# Designing a minibinder against a Bacillota thioesterase-like protein

The target is a fluoroacetyl-CoA-specific thioesterase-like domain-containing protein from Bacillota, possibly one domain of it.

Target sequence: MATATMLDVGQFVTPGMSEIVQKTVEKKHTGYSYGGGAMEDLLATPAYVDLMMRAAIQTVDPKLPKGYITVGRSMEFTHEAPTGTGMSVSIQAKVTEVKGNRIMFEIIASDELGEIGNGRHERVVVFRDEWAKKVQERLKPVQRIDIK

Starting binder, 83 residues: SWYLDMLFILHRFFRLAGIYVEKRIGDGRLTITYEDEEGREREIDADIGADDFLDDLEEKLIEHFPEYREEAEEVIEEIRRRA

A model of the two together, with the target as the first chain:
Amino acid sequence: MATATMLDVGQFVTPGMSEIVQKTVEKKHTGYSYGGGAMEDLLATPAYVDLMMRAAIQTVDPKLPKGYITVGRSMEFTHEAPTGTGMSVSIQAKVTEVKGNRIMFEIIASDELGEIGNGRHERVVVFRDEWAKKVQERLKPVQRIDIK
Amino acid sequence: SWYLDMLFILHRFFRLAGIYVEKRIGDGRLTITYEDEEGREREIDADIGADDFLDDLEEKLIEHFPEYREEAEEVIEEIRRRA
């Protein structure tokens, strides 16, 4: 049994790995729910970005050993066309680089009428338990800690 | 691409059936997940590389949504024409 002191991410995730994820645009994905200038019957930009990140997670997190996940580090995107409720959005996330525990993605989004935007996204592989401890250490000064 | 064509054609089936689904293509497999009327997560999974992929997918669509047999047959035939 290998120790958990260091994970070689490149054994599990390689450039070229990709997933396509398609979801129906529902009312919860639109300006009905998000507001902020988004129209009520159109896919809101925050929901669009969430779909991009979910596609990236689906591409790599299932390939990692038990206890490892990715967390988002950065996101660059365009949202160039409106998509209506009842239409669908297909997001293709493709791994372009793995460096240490960092994974880079290129993302292309399409609807029934064609490409609607693209993105570049970076995620970091972490061990869930160790990450949880780091989060708790950061949050401790605001007294939202352990009830004991 | 043909994957996108297939996904958008399949979307028409699910829209007609009134079912919100998530579809994934990865590792040569198509996975479709949805929530049934009881709130349980259900899954259809098919090997895109299999010689009988479209027949298998059709059978599974009919098994999961028997009231939409004809609609399933129609969208699978449309996908087959694009293959």
């Amino acid at each position: 049994m290998a120790t958990a002191t260091m994970l070689d991410v490149g054994q599990f995730v390689t450039p070229g790995m990709s997933e396509i994820v398609q979801k129906t645009v529902e009312k919860k994905h639109t300006g009905y729910s998000y507001g902020g200038g988004a129209m009520e019957d159109l896919l809101a930009t925050p929901a669009y970005v969430d779909l991009m990140m979910r596609a990236a997670i689906q591409t790599v997190d299932p390939k990692l050993p038990k206890g490892y996940i990715t967390v988002g580090r950065s996101m660059e995107f365009t949202h160039e066309a409106p998509t209506g409720t009842g239409m669908s959005v297909s997001i293709q996330a493709k791994v372009t680089e793995v460096k240490g525990n960092r994974i880079m993605f290129e993302i292309i989004a399409s609807d029934e009428l064609g490409e609607i935007g693209n993105g570049r996204h970076e995620r970091v592989v972490v061990f869930r338990d160790e990450w949880a401890k780091k989060v708790q250490e950061r949050l401790k000064p605001v007294q939202r800690i352990d009830i004991k | 691409s043909w994957y996108l064509d297939m996904l958008f054609i399949l979307h028409r089936f699910f829209r007609l059936a009134g079912i919100y689904v998530e579809k994934r293509i990865g590792d040569g497999r198509l996975t479709i997940t949805y929530e049934d009327e009881e709130g349980r997560e259900r899954e259809i999974d098919a090997d895109i590389g299999a010689d009988d992929f479209l027949d298998d997918l059709e059978e599974k669509l009919i098994e999961h949504f028997p009231e939409y047999r004809e609609e399933a047959e129609e969208v699978i035939e449309e996908i087959r024409r694009r293959a």

The site centres on the target's strand from E19 to T24, with neighbouring G86, M87, S88, S90 and S110, loop residues E26, D111 and E112, and helical residues R54, Q58 and K63. The binder lays its first strand alongside the target's and rests its first helix on the adjoining surface. All structures and binding changes here are computed predictions, not laboratory measurements.

## The first helix, the loop and the paired strands

What does L4F+Y20E do to the starting design? Binder L4 grazes target I20, S90 and S110, while binder Y20 rests on target T24 and E26. The pair is predicted to weaken binding. F4 fits against its three neighbours and reaches target Q92, but E20 sets a negative charge beside target E26. Repulsion is plausible, though either change could be responsible.

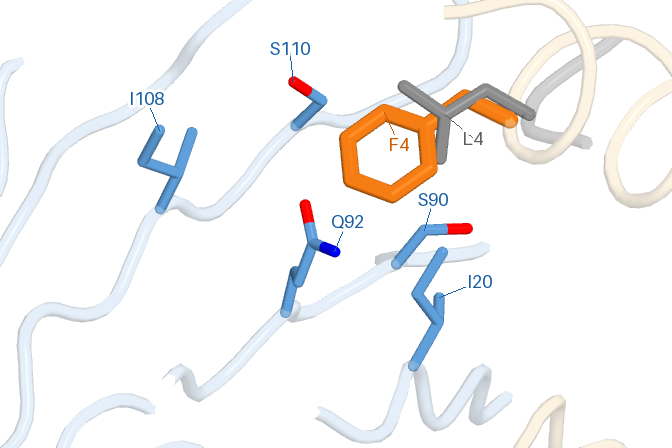
L4F near target I20, S90, Q92 and S110, with the old side chain gray, the new one orange and target residues blue. The close-ups each come from a single predicted structure, whose polar contacts are dashed; only those that persist from model to model count as bonds in the text.

How does E22R fare? Binder E22, on the first strand, lies against target V21 and K23. The change is predicted to weaken binding greatly. No reliable bound arrangement emerges, so there are no new contacts to read, but arginine may be repelled by target K23.

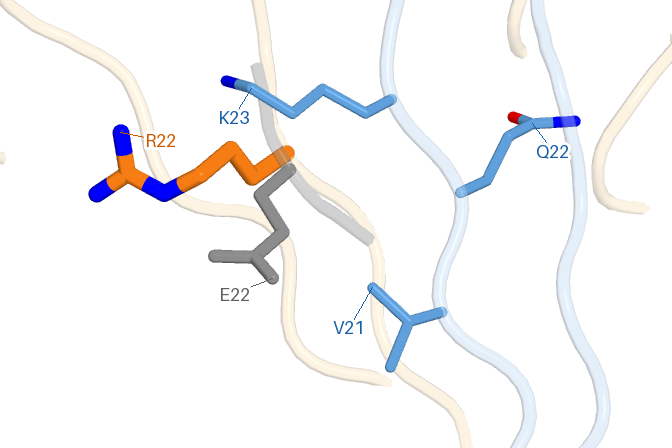
E22R with target V21, Q22 and K23.

What follows from R24E+I25L, further along the strand? Binder R24 forms a salt bridge with target E19 and touches V21 and Q58, while binder I25 pairs its backbone with target I20. Predicted binding weakens. L25 keeps the pairing and adds side-chain contact with I20, but E24 faces target E19 with a like charge. That reversal is the likelier cause, although it is not tested alone.

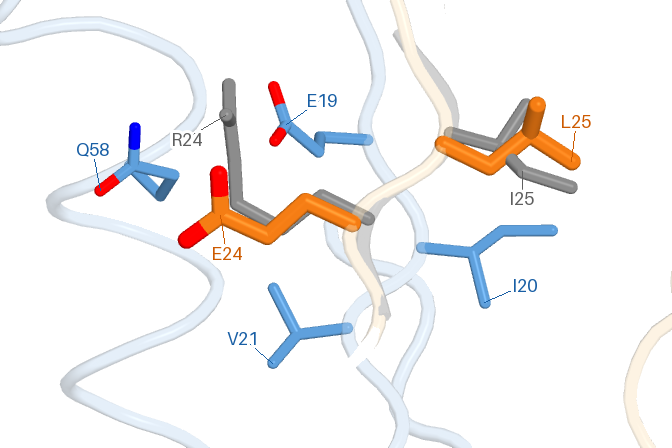
R24E+I25L with target E19, I20, V21 and Q58.

What happens with Y20A? The binder's loop tyrosine lies on target T24 and E26. This step is predicted to strengthen binding and becomes the running best. Alanine still touches both residues, binder V21 gains backbone hydrogen bonds with target T24, and binder F8 reaches target S90. Removing the bulky ring probably lets the strands pair over a longer stretch.

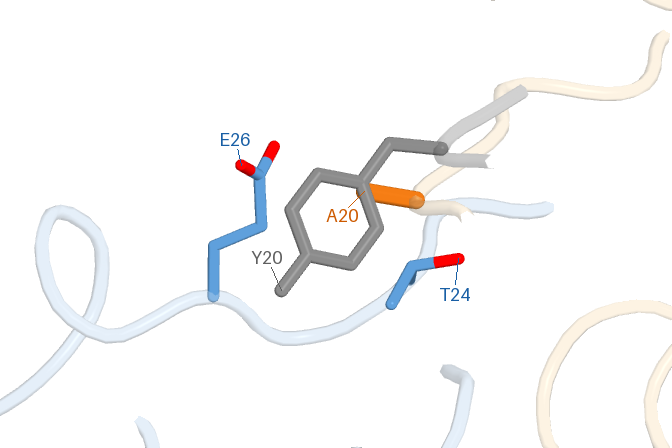
Y20A with target T24 and E26.

## The helix face

How does H11N compare with the running best? Binder H11 sits against target T24, M87 and S88 and hydrogen-bonds to the G86 backbone. The change is predicted to weaken binding sharply. Asparagine bonds to target Q22 and S88 instead, and binder L7, F8 and R15 lose contact with target I20, S110 and G86, respectively. The histidine ring seems to seat the helix in a way the smaller amide cannot.

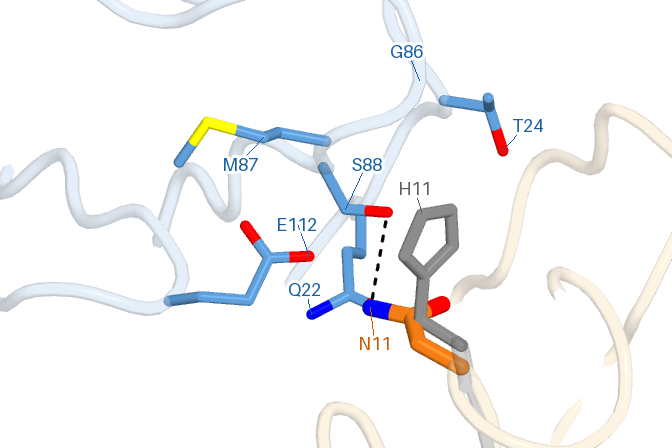
H11N with target Q22, T24, G86, M87 and S88.

What about L7V+I25E? Binder L7 touches target I20 and Q22, and binder I25 pairs with the I20 backbone. Predicted binding is much weaker. V7 reaches only Q22, while E25 keeps the backbone pairing. Valine's shorter reach and poorer fit in helices may matter, as may a new charge near hydrophobic I20, and this step cannot separate them.

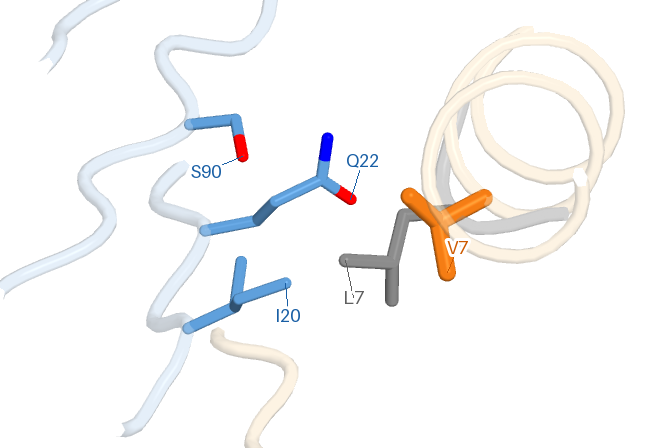
L7V with target I20, Q22 and S90.

Where does L7F+R15V lead? Binder L7 again starts against target I20 and Q22, and binder R15 leans on target G86. Together the changes are predicted to weaken binding substantially. F7 keeps both neighbours, but V15 scarcely reaches G86, and binder H11 leaves target T24 and bonds to E112. Either the larger ring or the missing arginine could be shifting the helix.

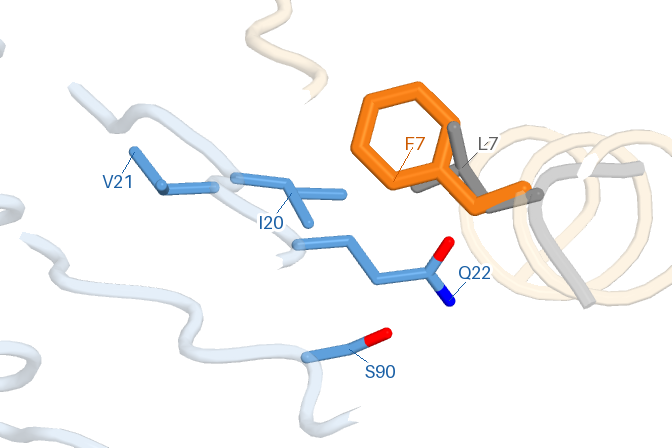
L7F with target I20, V21, Q22 and S90.

## Around target Q22 and its neighbours

What is the effect of K23F? Binder K23 pairs its backbone with target Q22 and makes a further hydrogen bond to it. The model predicts stronger binding, and F23 joins A20 in the running best. The backbone pairing survives, and the ring lies against Q22. In the binder's helix, R15 gains a salt bridge with target E112, H11 moves its hydrogen bond from target G86 to T24, and L7 loses target I20. A broad nonpolar face probably covers the glutamine better than a flexible lysine does.

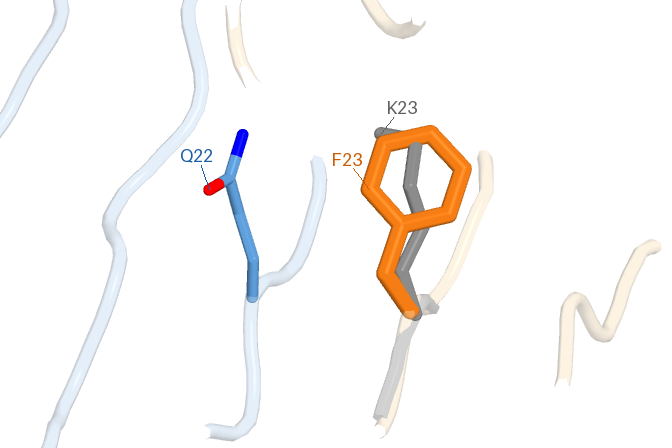
K23F with target Q22.

How does E22D turn out? Binder E22 now touches target V21 and forms a salt bridge with target K23. Shortening it is predicted to weaken binding greatly. Aspartate keeps the bridge but loses V21, which suggests that length matters here as well as charge.

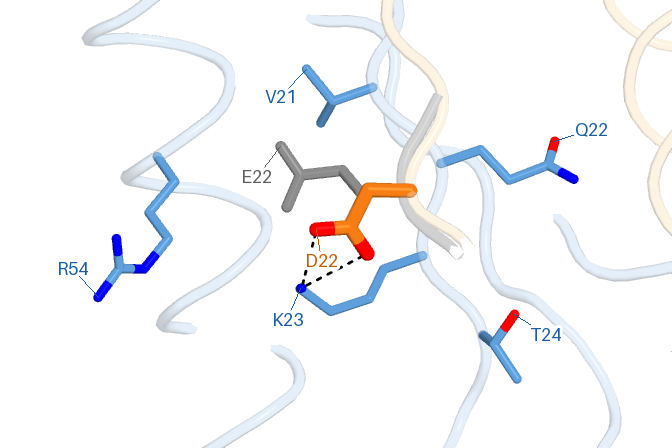
E22D with target V21, Q22, K23, T24 and R54.

What does L7P do in the helix? Binder L7 now rests only on target Q22. Predicted binding falls. P7 makes a backbone hydrogen bond to Q22 in place of the leucine's packing, and binder Y3 loses target I20. Proline lacks the backbone NH that a helix uses, so it may disturb this end of the helix.

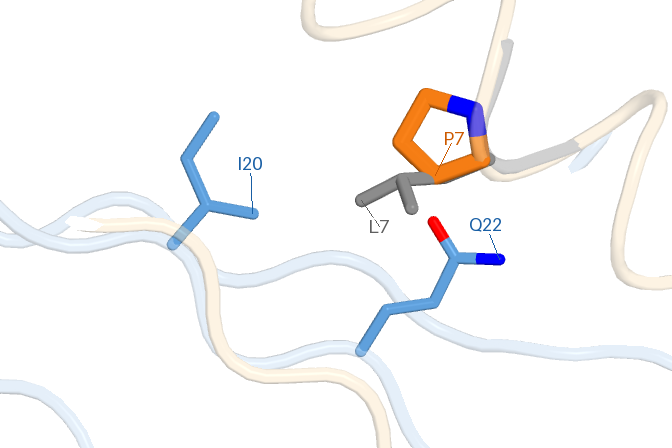
L7P with target I20 and Q22.

And A20D, in the loop? Binder A20 nestles against target T24 and E26. The change is predicted to weaken binding markedly. Aspartate loses T24 and brings its charge close to E26, while the salt bridges from binder R15 to target E112 and from binder E22 to target K23 disappear. Repulsion from E26 is the likely cause, consistent with the earlier step containing Y20E.

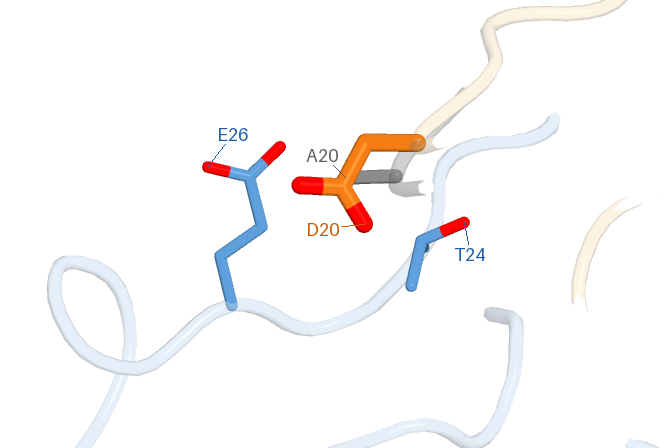
A20D with target T24 and E26.

What comes of L4M+E22Q? Binder L4 touches target I20, and binder E22 contacts target V21 and bridges to K23. This combination is predicted to weaken binding. M4 only brushes target I20, Q22, S90 and S110, while Q22 on the binder keeps V21 but offers target K23 a neutral hydrogen bond. Looser packing, the lost charge or both could explain it.

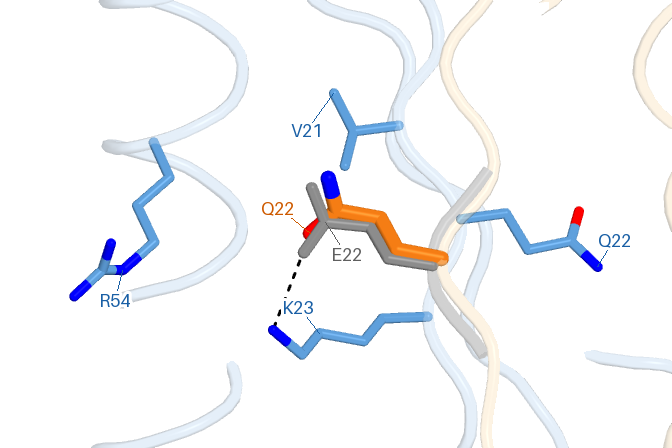
E22Q with target V21, Q22, K23 and R54.

## The helix near target I20 and S90

How does L7I fare? Binder L7 lies on target Q22, and isoleucine is its isomer. Predicted binding drops steeply. I7 still touches Q22, but binder F8 loses that residue and picks up target S88. Branching next to the backbone may alter how the helix sits, though such modest contact changes do not explain the size of the loss.

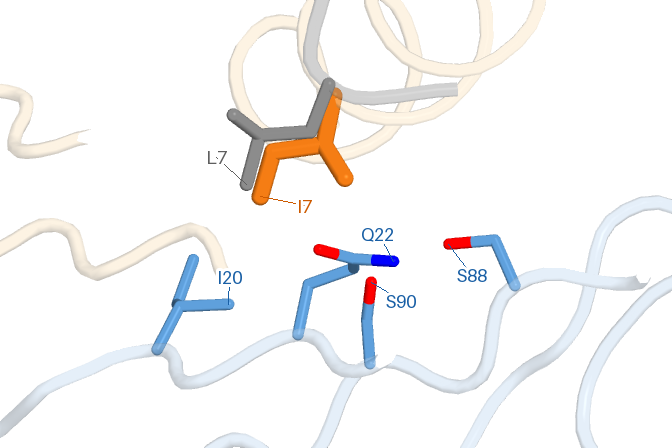
L7I with target I20, Q22, S88 and S90.

What does L4F do by itself? In the running best, binder L4 rests on target I20. The change is predicted to weaken binding considerably. The ring adds contacts with target S90, Q92 and S110, yet binder R15 trades its salt bridge with target E112 for a hydrogen bond to the G86 backbone. Bulk at one end of the helix may displace the other, so touching more of the target need not help.

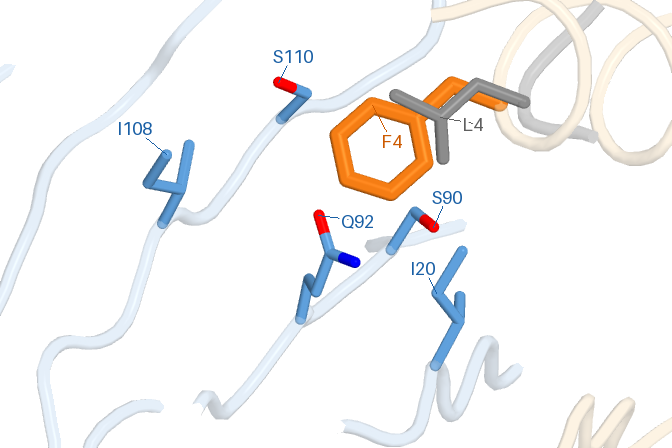
L4F with target I20, S90, Q92, I108 and S110.

What is the result of L7Q+R15G? Binder L7 contacts target Q22, and binder R15 bridges to target E112. Much weaker binding is predicted. Q7 stays against Q22 and adds a hydrogen bond, but G15 makes no lasting contact. Glycine removes the bridge and tends to loosen helices, although the polar residue at position 7 may also contribute.

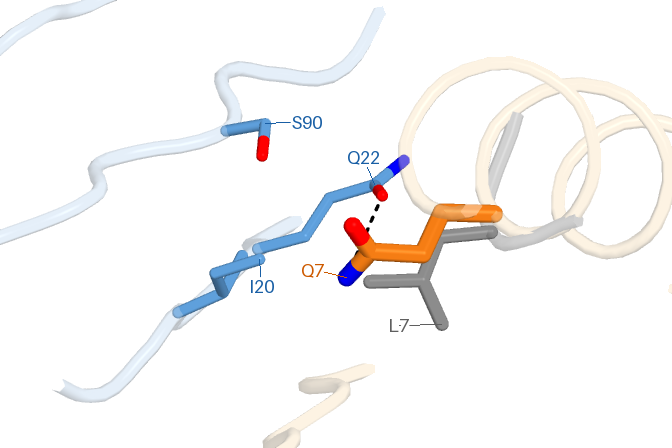
L7Q with target I20, Q22 and S90.

## Side chains along the binder's strand

How does E22Y compare? Binder E22 lies on target V21 and pairs its charge with target K23. The change is predicted to weaken binding. Tyrosine touches both residues but cannot form the salt bridge, suggesting that packing alone does not replace a well-placed acid.

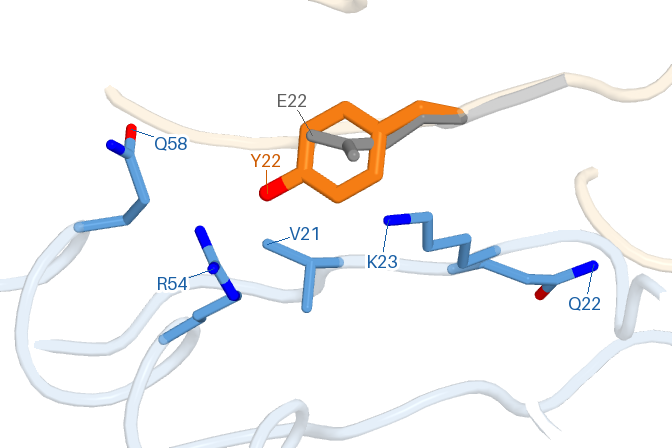
E22Y with target V21, Q22, K23, R54 and Q58.

What happens with R24H+D52N? Binder R24 now touches target V21 and Q58 and hydrogen-bonds to Q58, while binder D52, in a loop, has no persistent target contact. The pair is predicted to strengthen binding, and both changes enter the running best. H24 hydrogen-bonds to target E19 and lies against E19 and Q58, whereas N52 stays clear of the target. A compact ring that can donate a hydrogen bond plausibly suits E19, but neither change is tested alone.

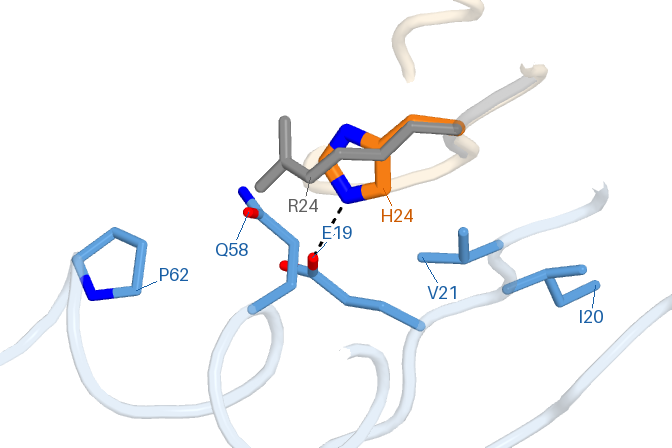
R24H with target E19, I20, V21, Q58 and P62.

What does F23H do? Binder F23 pairs its backbone with target Q22 and covers it with its ring. Predicted binding weakens sharply. Histidine keeps both interactions and adds a hydrogen bond, but binder F8 loses contact with target Q22. As with the original lysine, an extra hydrogen bond seems worth less here than phenylalanine's nonpolar surface.

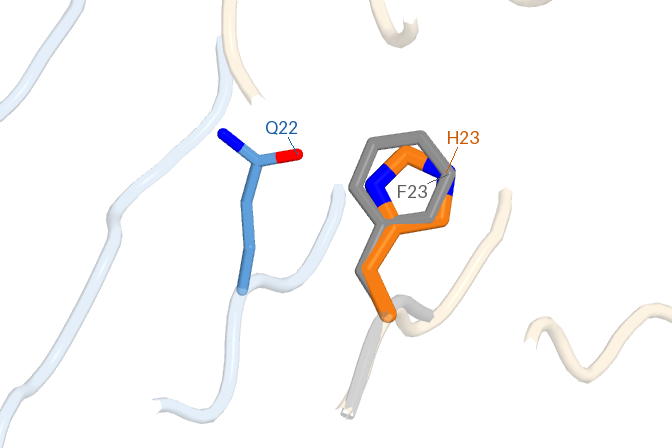
F23H with target Q22.

## What this target wants

The best design overall carries Y20A+K23F+R24H+D52N. It is predicted to bind far more strongly than the start, and its interface is modelled with confidence.

Final sequence: SWYLDMLFILHRFFRLAGIAVEFHIGDGRLTITYEDEEGREREIDADIGADNFLDDLEEKLIEHFPEYREEAEEVIEEIRRRA

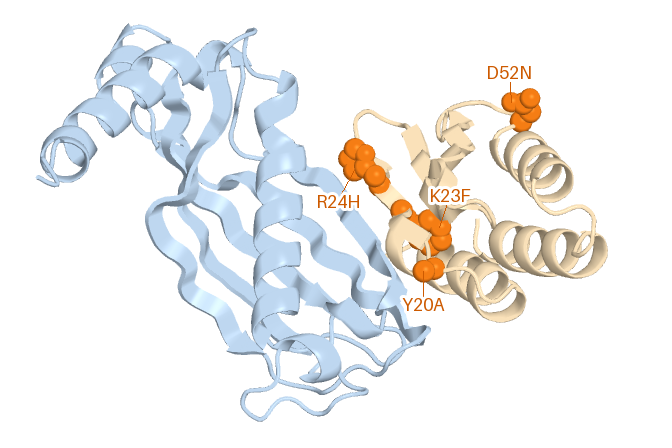
The whole final complex, with the target pale blue, the binder pale orange and side chains that differ from the start as orange spheres.

The predictions favor extended strand pairing, with binder V21, F23 and I25 bonded to the backbones of target T24, Q22 and I20. Just before that strand, binder position 20 does best small and uncharged. Position 22 favors glutamate, which in the final model reaches target V21, K23 and R54. Position 23 favors a nonpolar aromatic ring over target Q22. Histidine at 24 suits target E19 and Q58, with the caveat that it arrives together with D52N. Binder D27, never varied, bridges to target K63 but also lies near the like charge of E19.

On the helix, the predictions favor keeping L4, L7 and H11. Binder F8, also never varied, spans target Q22, S90 and S110 through E112, while Y3 rests on target I20. Keeping R15 looks prudent, although it is only replaced alongside L7 and has no steady contact in the final model.

The predictions argue against acids facing target E26 and probably E19, a positive or shortened side chain at binder position 22, an aromatic ring at 4, and isoleucine or proline at 7. They also discourage giving up well-fitted packing at 11 or 23 for extra hydrogen bonds.